Engineer: What surface does this minibinder cover? The target is a Gemmatimonadales protein, described as tetratrico peptide repeat group 5 domain-containing.

Target sequence: MEAELRGNTDDHRLHGSLGIAYAGLGRKDDAVREAKLGVELMPVERNAFDGIYRVEDLARVYAMVGEHEAAIDQLDYLLSIPGQISVPLLRIDPTWDALSENPRFQALLAKYDQPSE

Starting binder, 79 residues: SDYDDELEERFWNQLGLDLVRLLKKYLPDDDDDDDEKKKKLREKFREVVEDIAKRNGLKPMSDKEIDKFIDKAMKTYKQ

Analyst: A patch of helices and loops. The binder's first helix runs from target F49 and D50 to D93 and P94, while its second covers target P88, I92 and the stretch from L79 to S86. All the structures and outcomes here are computed, and none is measured.

Engineer: What does F11Q/D51F do to the binder?

Analyst: It is expected to hurt. Binder F11 lay against target F49, G83 and Q84, and binder D51 against target P88. The mutant has no reliable pose, and neither swap can be blamed alone. The start remains the incumbent, the best design so far, on which each mutant is built.

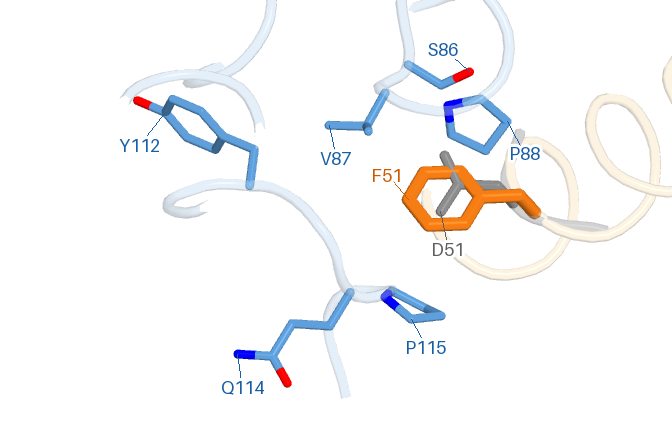
D51F near target S86, P88 and Q114, with the old side chain gray, the new one orange and target residues blue. Throughout, dashed lines are the polar contacts of just the one model drawn; the description keeps to bonds found in a majority of the models.

Engineer: And L22I?

Analyst: That is expected to help greatly, and it becomes the incumbent. Isoleucine keeps leucine's contacts with target I92 and D93 and adds P94, while binder R21 gains a hydrogen bond to target T95. Branching closer to the backbone may fit this spot more snugly.

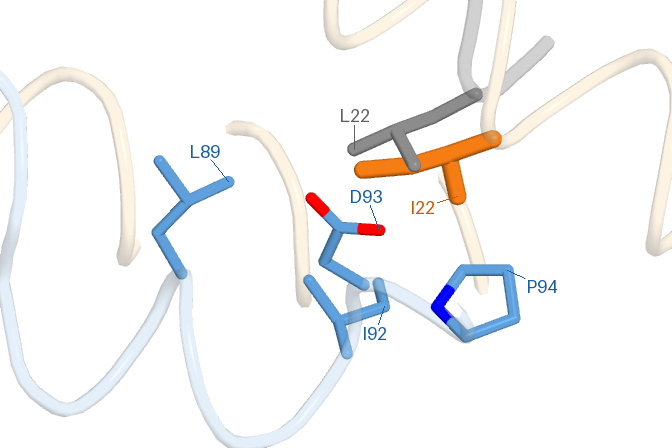
L22I beside target I92, D93 and P94.

Engineer: What about R21T?

Analyst: Expect it to hurt badly. Besides bonding to target T95, the arginine formed a salt bridge with target D93. Threonine is uncharged and probably too short to replace either link, and the binder's placement becomes uncertain.

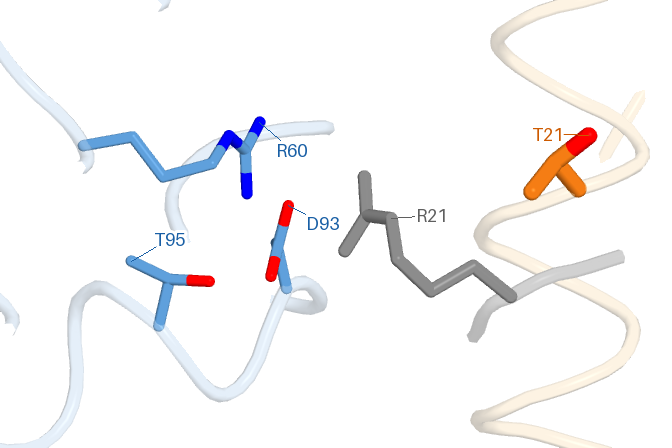
R21T with target R60, D93 and T95.

Engineer: How does Y3W/I22N fare?

Analyst: The pair is expected to hurt a great deal, with no dependable pose. Binder Y3 had no steady contact in the incumbent, whereas I22 rested on target I92, D93 and P94. A polar asparagine in that largely nonpolar spot is a plausible cause, though it isn't isolated.

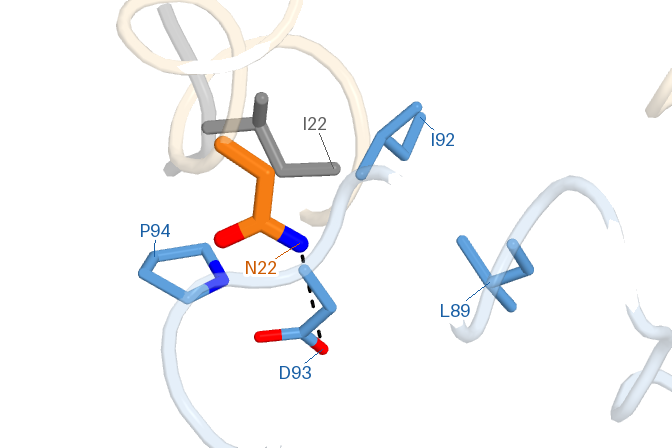
I22N beside target I92, D93 and P94.

Engineer: And L7D/I22F?

Analyst: This too is expected to hurt severely, and no clear arrangement emerges. Aspartate puts a charge where binder L7 touched the ring of target F49, and phenylalanine may be too bulky beside target I92 and P94. Either could be responsible.

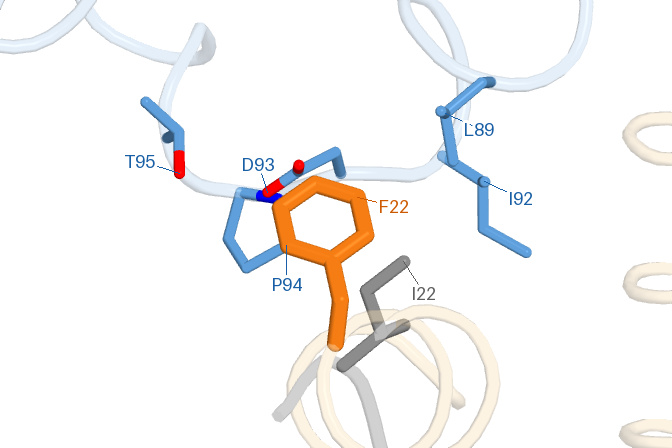
I22F laid onto the incumbent's pose, near target I92, D93 and P94.

Engineer: What happens with R21M?

Analyst: It is expected to hurt. Methionine escapes the like charge of target R60 but makes no lasting contact, giving up target D93 and T95. Binder I22 also loses target P94. Binder K25 picks up target T95, at the price of nearing R60, and binder I52 reaches target S86, but these gains apparently don't compensate.

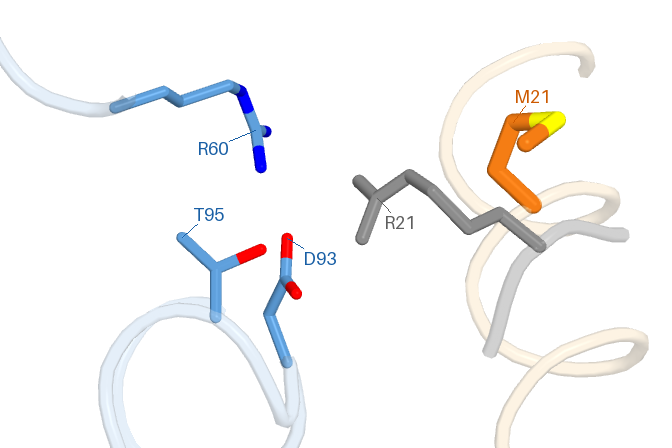
R21M with target R60, D93 and T95.

Engineer: What about R10W/D18M?

Analyst: Together they are expected to hurt considerably. Replacing binder D18 removes a like charge near target E56, but replacing binder R10 removes a salt bridge to target D50. The bridge may matter more, though there is no trustworthy pose to check.

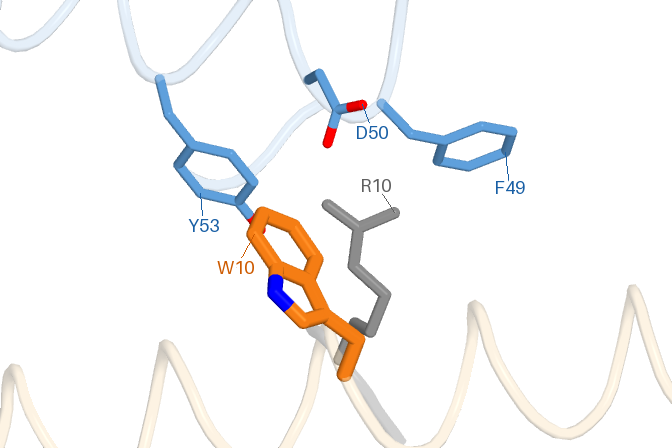
R10W overlaid on the incumbent's pose, near target F49, D50 and Y53.

Engineer: And F11I/D51E?

Analyst: This mutant is expected to help, so both swaps carry forward. Binder I11 still touches target G83 and Q84 but leaves F49, which binder Y3 and E6 now reach. Binder E51 rests on target P88 as the aspartate did, and binder R10 comes near the like-charged target R13. A smaller residue 11 may let the first helix settle differently, but the credit belongs to the pair.

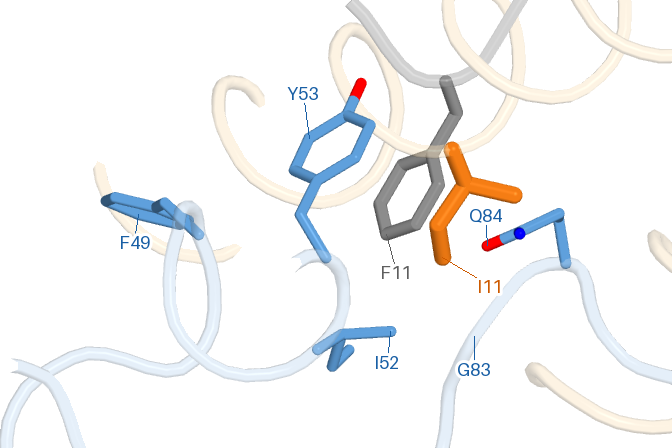
F11I among target F49, Y53, G83 and Q84.

Engineer: How about R10Q/K44R?

Analyst: Those swaps are expected to hurt. Glutamine stays against target F49 but loses the hydrogen bond to its backbone and the salt bridge to target D50. Binder I11 also slips off target Q84. Binder R44 meets target I92 just as lysine did, so the lost charge at 10 seems the likelier cause.

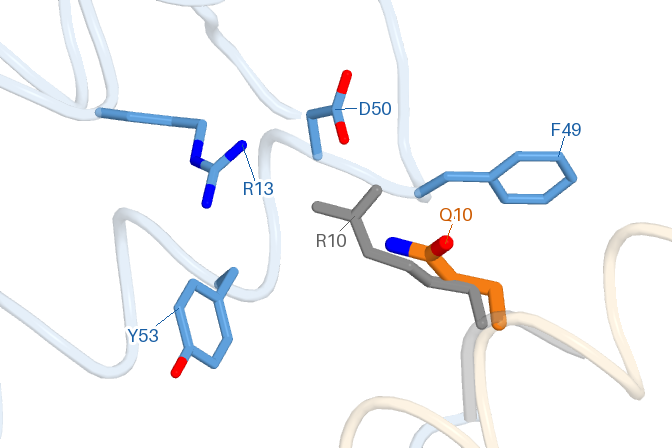
R10Q with target R13, F49, D50 and Y53.

Engineer: What does L7Y/F45N do?

Analyst: It is expected to hurt sharply, leaving the pose unresolved. Binder L7 covered target F49, and binder F45 covered target I92. Tyrosine may crowd the first contact, while asparagine offers little nonpolar surface for the second.

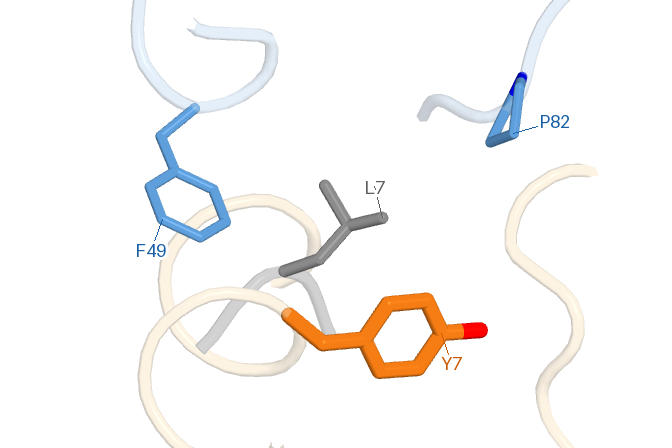
L7Y placed on the incumbent's pose, near target F49 and P82.

Engineer: And E51L?

Analyst: That single swap is expected to hurt heavily. Glutamate lay against target P88, and with leucine the binder can't be placed reliably. The contacts don't explain this, since leucine could also pack against a proline.

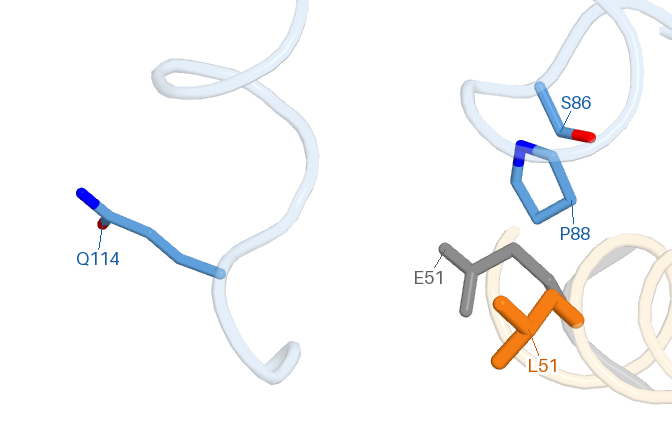
E51L near target S86, P88 and Q114.

Engineer: What about R10I/K54Q?

Analyst: Expect it to hurt a lot. Isoleucine touches target F49 and Y53, and its backbone hydrogen bonds to the latter, but the salt bridge to target D50 is gone. Binder position 54 only grazes the target's tail either way. Extra packing seems a poor substitute for the charge pair.

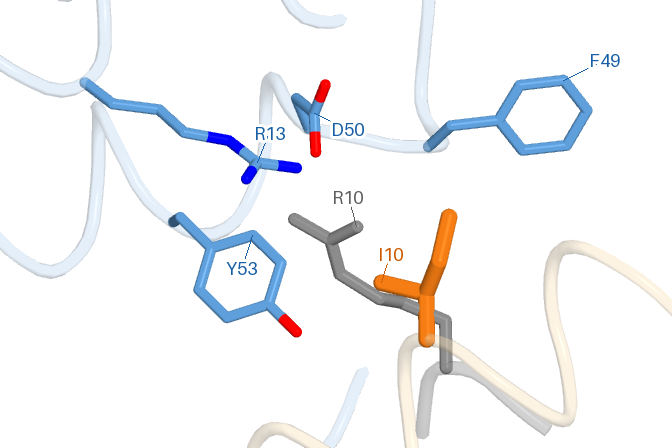
R10I with target F49, D50 and Y53.

Engineer: And R10L/R55F?

Analyst: They are expected to hurt badly, and no credible pose remains. Beyond losing the bridge to target D50, this removes binder R55, which hydrogen bonded to the backbone of target L78, L79, I81 and I85. Arginine can donate to several carbonyls at once, and a phenyl ring cannot take over that job.

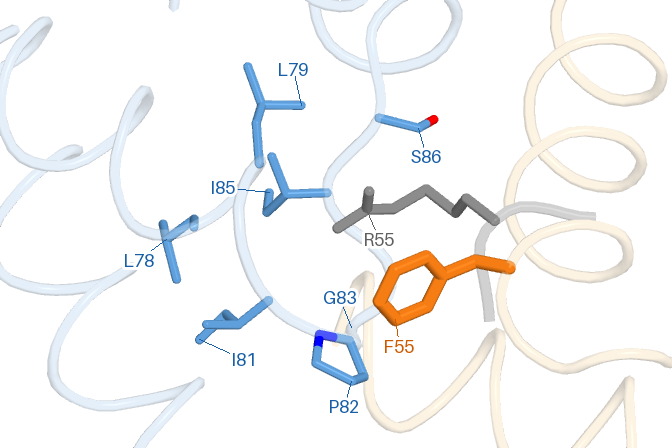
R55F laid onto the incumbent's pose, beside target L78, L79, I81 and I85.

Engineer: How does R21Y/N56Q fare?

Analyst: This combination is expected to hurt greatly, with its placement in doubt. Tyrosine cannot form the salt bridge to target D93. Binder N56 bonded to the backbone of target G83, and the longer glutamine might overshoot.

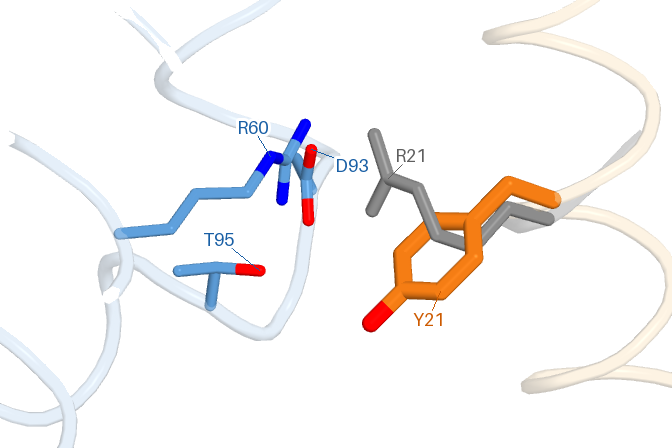
R21Y with target R60, D93 and T95.

Engineer: What happens with I52Q/K54R?

Analyst: It is expected to help substantially and takes over as incumbent. Where lysine only brushed the target's tail, binder R54 hydrogen bonds to the backbone of target Q114. Binder Q52 stays against target Q84, perhaps a better match for that polar neighbor. Binder Y26 gains packing on target I92, and binder I11 trades its packing on target G83 and Q84 for a backbone hydrogen bond to Q84. The pair shares the credit.

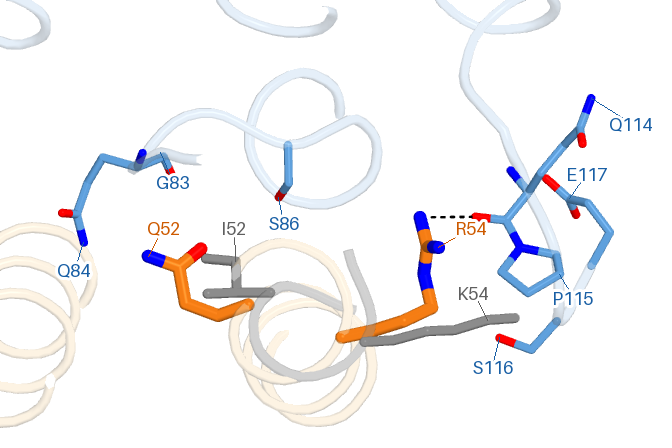
I52Q/K54R near target Q84, S86, Q114 and P115.

Engineer: And R54H?

Analyst: It is expected to make little difference, so R54 stays. Histidine has no stable contact, and binder Y26 loses its packing on target I92. The bond to target Q114 thus looks dispensable, and probably doesn't account for the previous gain alone.

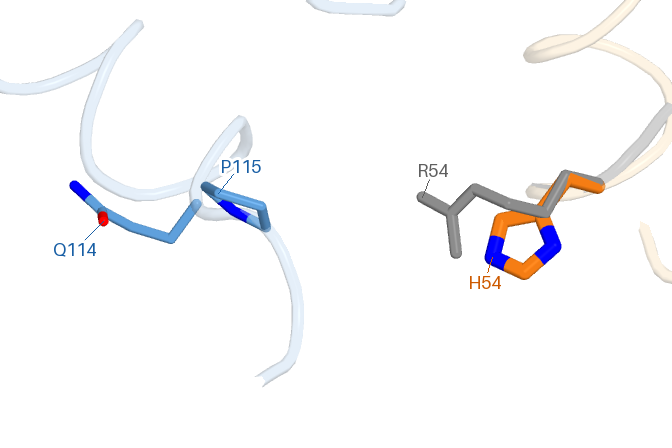
R54H near target Q114 and P115.

Engineer: What about V48E/R55S?

Analyst: That is expected to hurt severely, with no convincing pose. Glutamate brings a charge where binder V48 met the nonpolar target P88 and L89. Serine is presumably too short for the backbone bonds that binder R55 made.

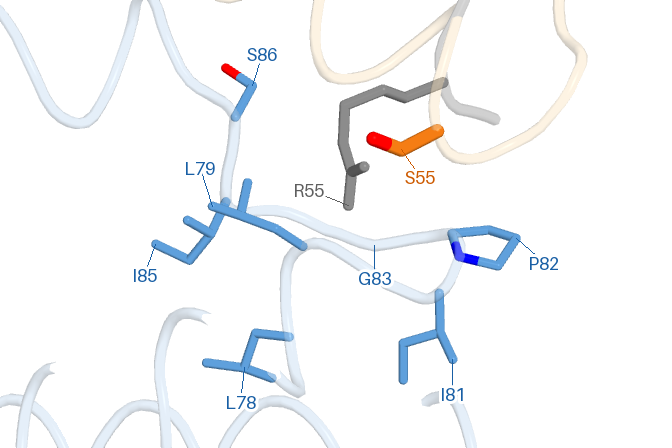
R55S overlaid on the incumbent's pose, beside target L78, L79, I81 and I85.

Engineer: And D33N?

Analyst: It is expected to be neutral and isn't kept. This position lies in a binder loop, and neither side chain holds a contact with the target.

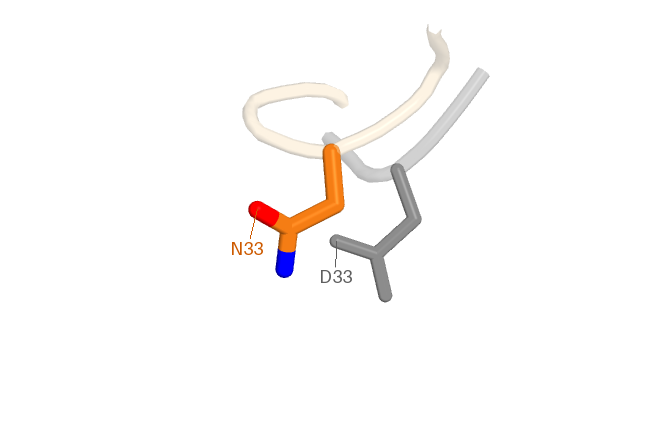
D33N, with no target residue close enough to draw.

Engineer: Which design comes out best?

Analyst: The one carrying F11I/L22I/D51E/I52Q/K54R. It is predicted to bind far better than the start, with a confidently modelled interface.

Its sequence: SDYDDELEERIWNQLGLDLVRILKKYLPDDDDDDDEKKKKLREKFREVVEEQARRNGLKPMSDKEIDKFIDKAMKTYKQ

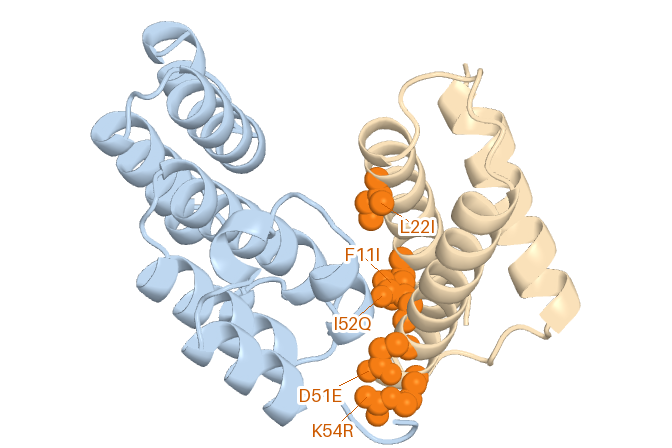
The final complex, with the target pale blue, the binder pale orange and side chains that differ from the start as orange spheres.

Engineer: So what does this target want from a binder?

Analyst: The predictions favor arginines at binder 10, pairing with target D50, at 21, reaching target D93 and T95, and at 55, bonding to the target backbone between L78 and I85. Only position 21 is supported by single swaps.

They also favor hydrophobic contacts of the right shape: above all binder I22 against target I92 to P94, along with binder L7 on target F49, F45 on target I92, and V48 on target P88 and L89. In the binder, I11 with E51 and Q52 with R54 are favored as pairs, though 54 tolerates histidine.

They argue against uncharged replacements for the arginines at 10, 21 and 55, and against leucine for the acid at 51. Less certainly, since those swaps came in pairs, they disfavor polar or aromatic residues at binder 7 and 22, and polar ones at 45 and 48.